Edits to an antibody Fv against a DUF2533 protein

The starting design was a 235-residue antibody Fv that could not be placed with confidence anywhere on its target, a DUF2533 domain-containing protein from Bacillaceae. All structures and binding effects described here were computed, not measured.

Target sequence: MSVHKGISDQLRQKNREISLFIQLDKEREAAITAAVDRCEANEPFTTDRINELASQINELAKQGSIPTRTYVTNAMIEEYVQKRR

Starting design: VH: QVQLVQSGAEVKKPGSSVKVSCKASGGSFVDYAYSWVRQAPGQGLEYLGEVILYYDTTNYNKKFKGRVTITADKSTSTAYMELSSLRSEDTAVYYCARGVILHLAGGDALGYWGQGTMVTVSS VL: DVVMTQSPLSLPVTLGQPASISCRSSQSVRRLFDPAALNWFQQRPGQSPRRLIYKGSTLDSGVPDRFSGSGSGTDFTLKISRVEAEDVGVYYCMQSFQLPLTFGQGTKLEIK

Computed backbone of the complex, before any changes:
């Protein structure tokens, strides 16, 4: 087994993980925006989807090259919206 | 121990090209982004671009579009930067630097630097 | 491009005293609830830049804890609690939030 073949397999696996992270992170940003928008409109909101996505990202991050993401509480959203006023 | 060792100083005439090498050791070469930054005498730092082996991708600062070519050779763990159509304004120390592949997503960039390569363009 | 503005550009400091360097970005370099994509570098005379801090406040390996970083999405501060002779050099902030990577103008720290 050549070193070049092993490196190619390793690179393909890391590319799949990176692609998944990019998608999850994009969805997390959209979910944060949605929660902020609902909070500004005085509508009910939750951070459940934000945190489900963060959990999946943090699971990938155990591999070492993917950054972790902070879990977000309702209070954090509310404080952010309040300070903007 | 991470090391980035660059090729030696170069003196070039206007209109020519220069190719600077950056040999990496102390880790898996393909796991990182390799960036190029220059510093004119007495001036600040200026980003040129990067190569990302994971994506087989290069990114260039638009300021240098068309003149900068960044490549890498996996078999020698060496990144290269070529600057064409040299002008006296291109006289600078050229640095390679290494960061994590997701540096934009994670905010972790340019953690290790080479020793620099002086390129002098005499008119 | 994101413009990074440092102040002061020249910083004479008495040995053993604190030093503070400010960096401001033209737009936020932080996503909500995540660390800022803000880095600090030290360049000693005649040497390559060395990263001190990344993610706004995370100290790089081997960097003395007298260095600290703080800030928000647009305003950042590098502090040295007690300046030592080896701290002489130029300090740069850099944003890694979007391409191109952009640096502040540099702050030259000198012992007076």
């Amino acid at each position: 087994m050549s070193v070049h073949k092993g490196i190619s397999d390793q690179l393909r696996q890391k590319n799949r993980e990176i692609s998944l992270f990019i998608q999850l992170d994009k969805e997390r940003e959209a979910a944060i925006t949605a929660a902020v928008d609902r909070c500004e409109a005085n509508e009910p909101f939750t951070t459940d989807r934000i945190n489900e996505l963060a959990s999946q990202i943090n699971e990938l991050a155990k591999q070492g090259s993917i950054p972790t993401r902070t879990y977000v509480t309702n209070a954090m959203i509310e404080e952010y919206v309040q300070k903007r006023r | 121990q991470v090391q980035l060792v660059q090729s030696g100083a170069e003196v070039k005439k206007p209109g020519s090209s220069v190719k600077v090498s950056c040999k990496a050791s102390g880790g898996s070469f393909v796991d990182y982004a390799y960036s190029w930054v220059r510093q004119a005498p007495g001036q600040g730092l200026e980003y040129l671009g990067e190569v990302i082996l994971y994506y087989d991708t290069t990114n260039y600062n638009k300021k240098f579009k068309g003149r900068v070519t960044i490549t890498a050779d996996k078999s020698t763990s060496t990144a290269y930067m070529e600057l064409s159509s040299l002008r006296s304004e291109d006289t600078a120390v050229y640095y390679c630097a290494r960061g994590v592949i997701l540096h934009l997503a994670g905010g972790d960039a340019l953690g290790y630097w080479g020793q620099g390569t002086m390129v002098t363009v005499s008119s | 491009d994101v413009v990074m503005t440092q102040s002061p550009l020249s910083l004479p400091v008495t040995l053993g005293q604190p030093a503070s360097i400010s960096c401001r970005s033209s737009q936020s370099v932080r996503r909500l609830f995540d660390p800022a994509a803000l880095n600090w570098f030290q360049q000693r005379p005649g040497q390559s830049p060395r990263r001190l801090i990344y993610k706004g406040s995370t100290l790089d390996s081997g960097v003395p804890d007298r260095f600290s970083g703080s800030g928000s999405g647009t305003d950042f501060t590098l502090k040295i609690s007690r300046v030592e002779a080896e701290d002489v050099g130029v300090y740069y902030c850099m944003q890694s939030f979007q391409l191109p990577l952009t640096f502040g103008q540099g702050t030259k720290l000198e012992i007076k």

Numbering runs sequentially along each chain. Binder residues are labelled VH or VL, and unlabelled residues belong to the target.

Taken alone, VL D34E was predicted to bind far more tightly than the starting design. The Fv now had a defined pose, in which this CDR-L1 glutamate formed a salt bridge with target R28, lay against R69 and hydrogen-bonded to both the backbone and side chain of T70. Glutamate is one methylene longer than aspartate, which probably let its carboxylate meet these partners more comfortably. This design became the current lead.

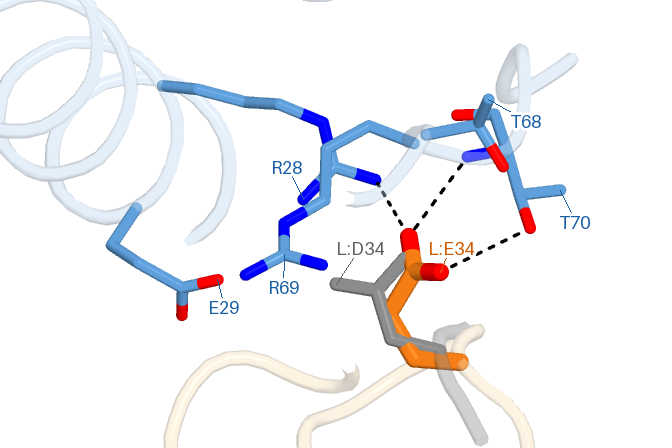
VL D34E beside target R28, E29, R69 and T70, with the old side chain gray, the new one orange and target residues blue. The close-ups each come from a single predicted structure, whose polar contacts are dashed; some don't hold up in repeat predictions, and the text doesn't count them.

VL E34Y, built from the current lead, was predicted to be a much weaker binder. Tyrosine still rested against R69, but the salt bridge to R28 and the hydrogen bonds to T70 were gone. A neutral ring apparently could not stand in for the carboxylate.

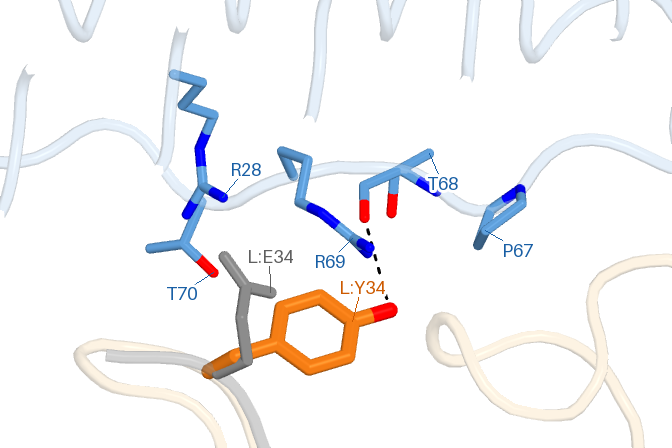
VL E34Y with target R28, R69 and T70.

With VH Y54Q, the Fv was expected to bind about as strongly as the current lead. The CDR-H2 tyrosine had touched K14 and I18 on a target helix, whereas glutamine reached only K14. The ring's contact with I18 therefore seemed dispensable, though the edit was not kept.

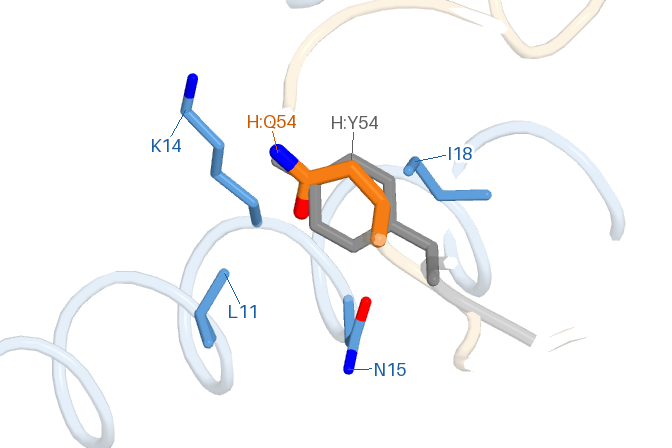
VH Y54Q with target L11, K14, N15 and I18.

On its own, VH L102Y gave far weaker modelled binding than the current lead. The CDR-H3 leucine had nestled among hydrophobic F21, I66 and P67. Tyrosine kept I66 and P67 but traded F21 for S65, while VL R31 gained a contact with E29. A long side chain with a polar tip may have fitted this greasy patch poorly.

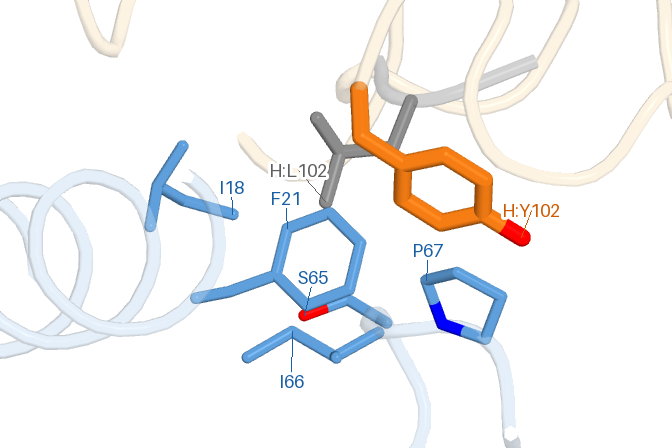
VH L102Y with target F21, S65, I66 and P67.

The next design, VL F33Y/E34Y, was a much weaker predicted binder than the current lead and had no reliable pose. VL F33 had sat among I32, V72, M76, I77 and Y80, with its backbone hydrogen-bonded to T70. Burying a hydroxyl there could be costly, but VL E34Y had already done great harm alone, so the share due to VL F33Y was unclear.

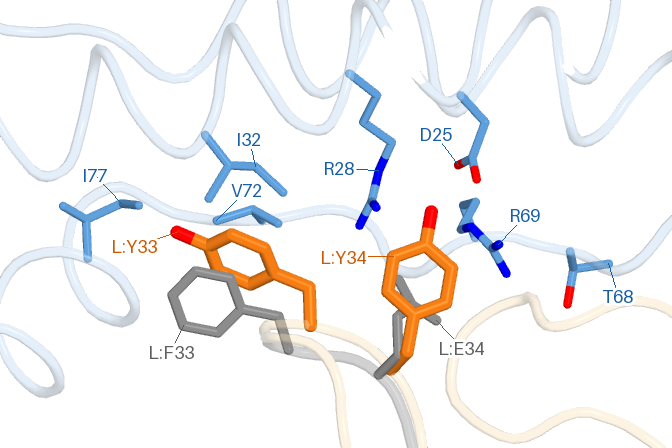
VL F33Y/E34Y laid onto the earlier design's pose, with target R28, I32, R69, V72 and I77.

Edited by VL F33I, the current lead was expected to bind far less strongly. Again no dependable pose emerged, leaving no new contacts to inspect. Since isoleucine is also hydrophobic, the pocket around V72, M76 and I77 probably needed the reach and flat shape of phenylalanine.

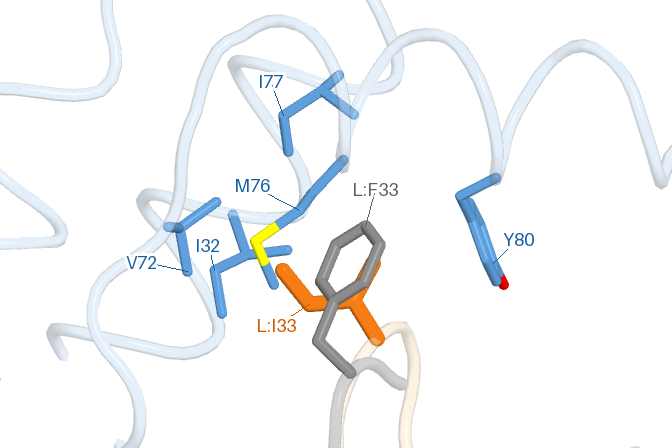
VL F33I with target I32, V72, M76, I77 and Y80.

By itself, VL L32Q was predicted to bind less tightly than the current lead. Both leucine and glutamine leaned on Y80 from CDR-L1. Elsewhere, VL E34 gained packing against T70 and VH Y55 lost its contact with I18. A polar amide may have made a poorer partner for the Y80 ring, although the contacts did not settle the cause.

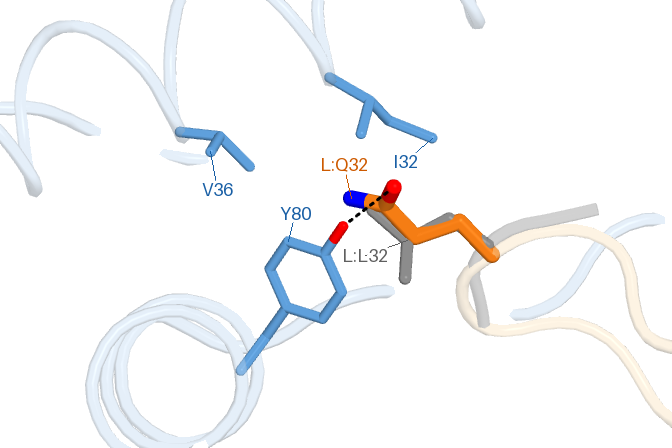
VL L32Q with target I32, V36 and Y80.

VH D31Y/A105Y was built from the current lead and computed to be the stronger binder. In CDR-H1, VH Y31 exchanged the aspartate's salt bridge with K14 for packing against L11 and K14. In CDR-H3, VH Y105 kept the alanine's contact with F21 and its backbone hydrogen bond to R69. VL E34 also gained packing against T70. Either ring might have covered more nonpolar surface, and this design could not separate their effects. Both edits were carried forward as the current lead.

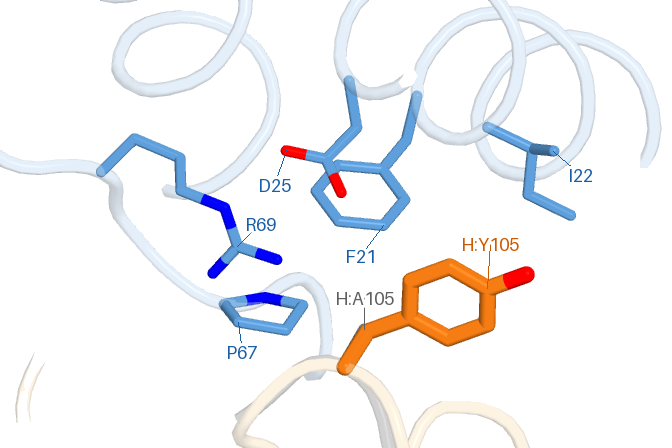
VH A105Y with target F21, I22, D25, P67 and R69.

With VH L102F, predicted binding stayed about level with the current lead, which kept its leucine. Phenylalanine retained F21, I22 and P67 and swapped I66 for I18. Nearby, VH Y31 gained contacts while VH Y54, VH Y55 and VH Y105 lost some, perhaps balancing out. A ring was thus tolerated, suggesting that tyrosine's hydroxyl caused the earlier trouble, though that edit was made in a different background.

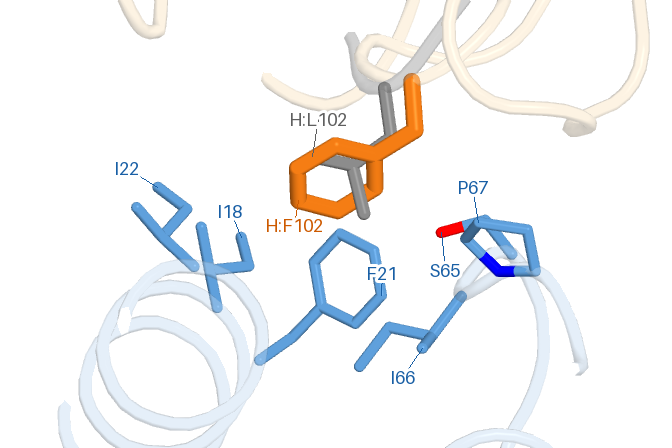
VH L102F with target I18, F21, I22, I66 and P67.

Taken alone, VH Y105G was modelled as binding less tightly than the current lead. Glycine held neither F21 nor the backbone hydrogen bond to R69. The pose shifted, with VH Y31 leaving L11 and VH I101 leaving I18. Removing the side chain probably cost packing and also made CDR-H3 more flexible.

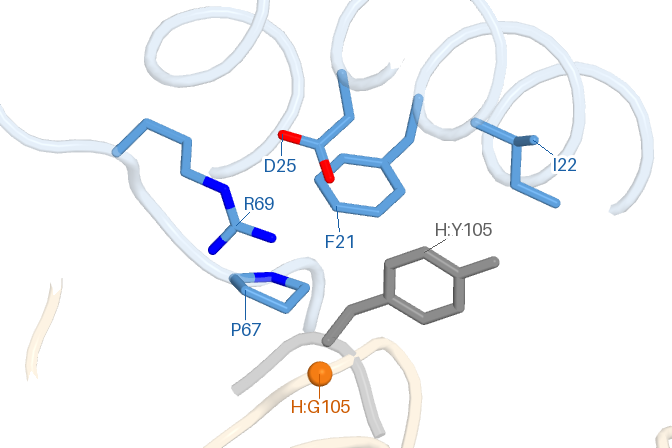
VH Y105G with target F21, P67 and R69.

VL E34D, made from the current lead, was by far the weaker predicted binder. Aspartate kept the R28 salt bridge and the T70 hydrogen bonds, and even added a salt bridge to R69. However, it lost glutamate's packing against R69 and T70 and sat close to negatively charged E29. That loss and the repulsion plausibly outweighed the added attraction.

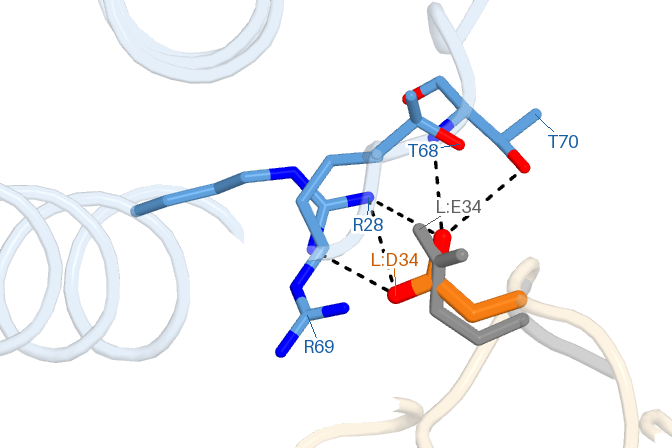
VL E34D with target R28, T68, R69 and T70.

After VH Y31D, the Fv was expected to bind about as strongly as the current lead. Packing against L11 and K14 gave way to the original K14 salt bridge, and VH L102 picked up I18. Since either residue served here, the earlier paired gain probably came mainly from VH A105Y. The current lead retained VH Y31.

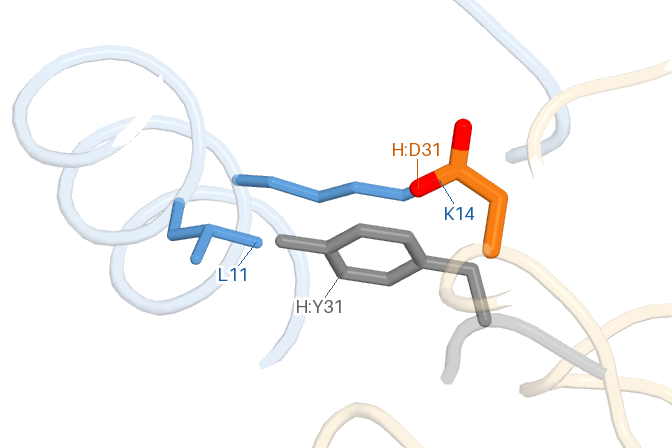
VH Y31D with target L11 and K14.

Taken together, VH I101T/L102I lowered predicted binding relative to the current lead. Threonine lost the hold that VH I101 had on I18, while VH I102 kept F21, I66 and P67 but missed I22. CDR-H3 seemed to cover less of the helix's hydrophobic face, though neither edit could be blamed separately.

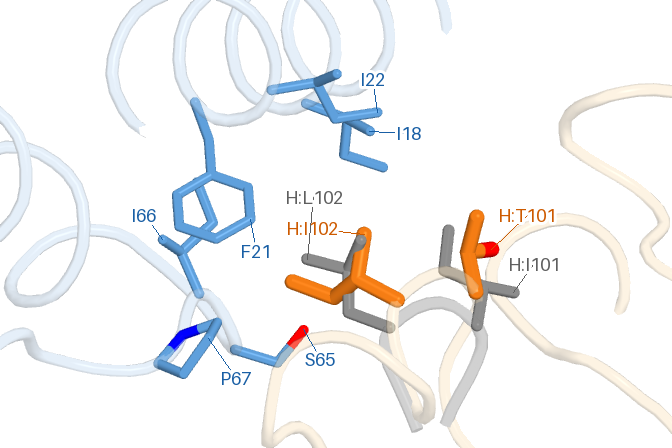
VH I101T/L102I with target I18, F21, I22, I66 and P67.

VH I101M was built from the current lead and predicted to be neither clearly stronger nor weaker. Methionine met I18 as isoleucine had, suggesting that this position accepted nonpolar side chains of different shapes. The isoleucine stayed.

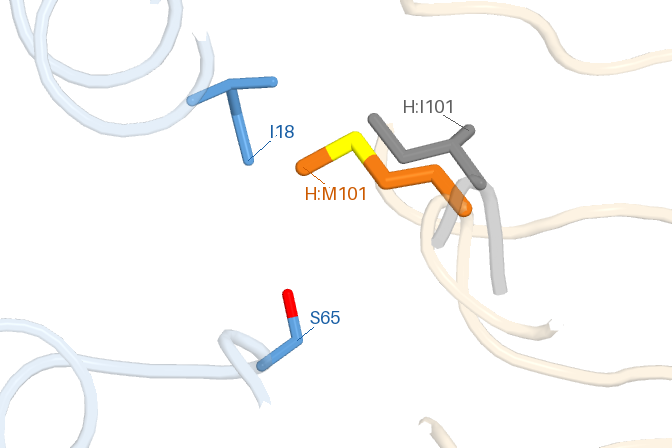
VH I101M with target I18 and S65.

With VH L102V/VL L32K, the Fv was expected to bind far less strongly than the current lead. The shorter valine kept F21 and P67 but fell short of I22 and I66. Lysine touched I32 and Y80 as VL L32 had, while bringing a charge to a largely nonpolar surface. Either change, or both, could explain the drop.

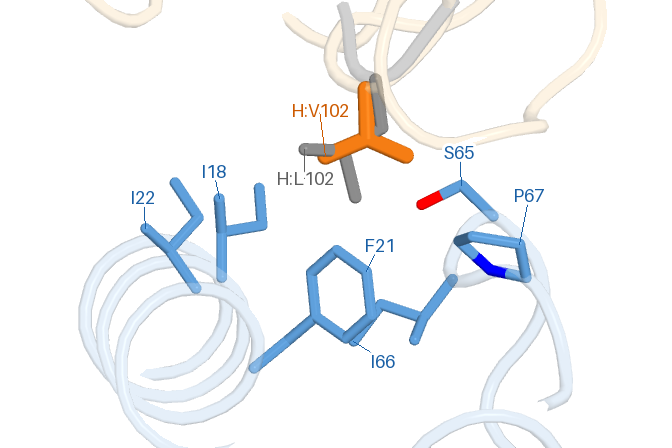
VH L102V with target F21, I22, I66 and P67.

In combination, VH Y54K/VL E34D gave much weaker computed binding than the current lead, and the pose moved. VH Y54 had by now been hydrogen-bonding to N15 and resting against N15 and I18, whereas lysine only grazed N15. VL D34 again lost packing and lay near E29. That edit had been very damaging alone, so the lysine's own effect remained uncertain.

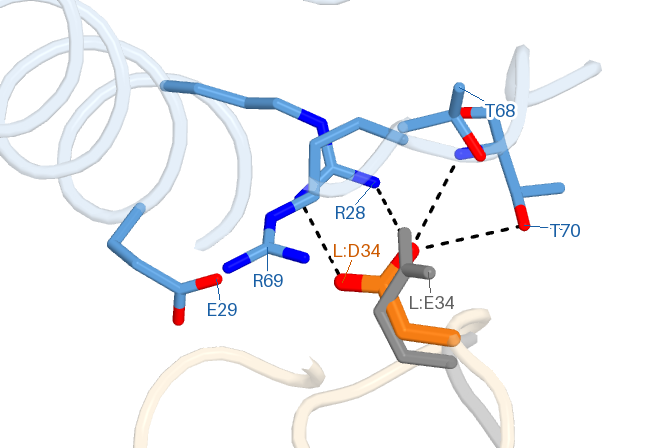
VL E34D with target R28, E29, R69 and T70.

VH Y54L, built from the current lead, was the stronger predicted binder. Leucine gave up the N15 hydrogen bonds and the I18 contact, settling against L11, K14 and N15. Meanwhile VH V30 reached L11 and VH L102 reached I18. Because glutamine had brought no gain in an earlier background, the benefit probably reflected a compact nonpolar fit rather than simply removing the ring. The edit was kept.

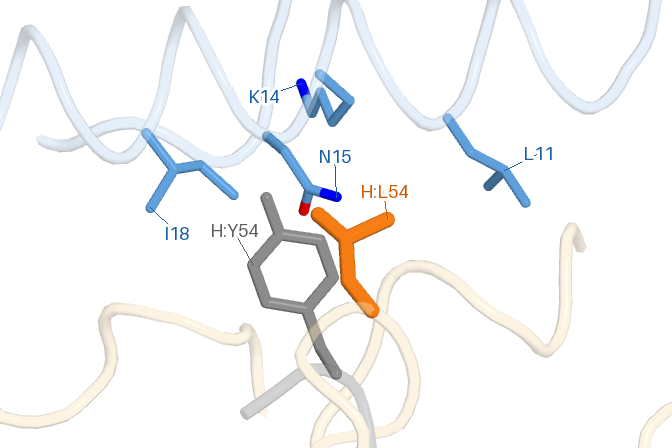
VH Y54L with target L11, K14, N15 and I18.

That design was the best overall, carrying VL D34E and VH D31Y/Y54L/A105Y. It had a confidently modelled interface and was predicted to bind far better than the start.

Final design: VH: QVQLVQSGAEVKKPGSSVKVSCKASGGSFVYYAYSWVRQAPGQGLEYLGEVILLYDTTNYNKKFKGRVTITADKSTSTAYMELSSLRSEDTAVYYCARGVILHLYGGDALGYWGQGTMVTVSS VL: DVVMTQSPLSLPVTLGQPASISCRSSQSVRRLFEPAALNWFQQRPGQSPRRLIYKGSTLDSGVPDRFSGSGSGTDFTLKISRVEAEDVGVYYCMQSFQLPLTFGQGTKLEIK

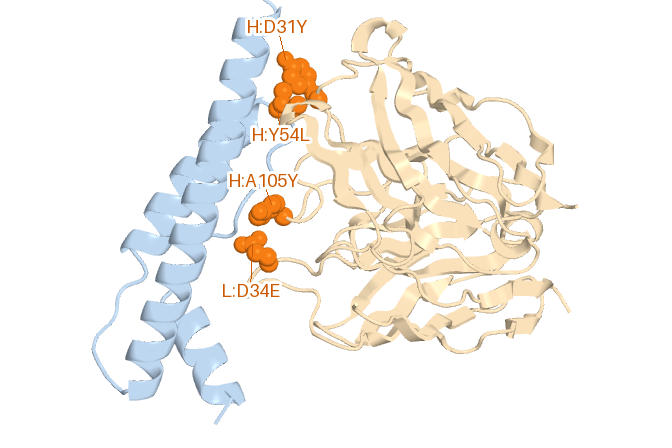
The whole final complex, with the target pale blue, the binder pale orange and side chains that differ from the start as orange spheres.

For this target, the predictions favored an interface carried by CDR-L1 and CDR-H3. In CDR-L1, they preferred glutamate at VL 34 for R28, R69 and T70, phenylalanine at VL 33 for the hydrophobic pocket, and leucine at VL 32 beside Y80. In CDR-H3, they favored leucine or phenylalanine at VH 102 between F21 and P67, tyrosine at VH 105 against F21, and isoleucine or methionine at VH 101 on I18. Leucine at VH 54 extended the packing toward L11, while VH 31 accepted tyrosine or aspartate.

The predictions argued most strongly against aspartate or tyrosine at VL 34, isoleucine at VL 33 and tyrosine at VH 102, and also against glutamine at VL 32 and glycine at VH 105. Threonine at VH 101, isoleucine or valine at VH 102, tyrosine at VL 33 and lysine at VL 32 or VH 54 appeared only in pairs that fared poorly, so the case against each was less certain.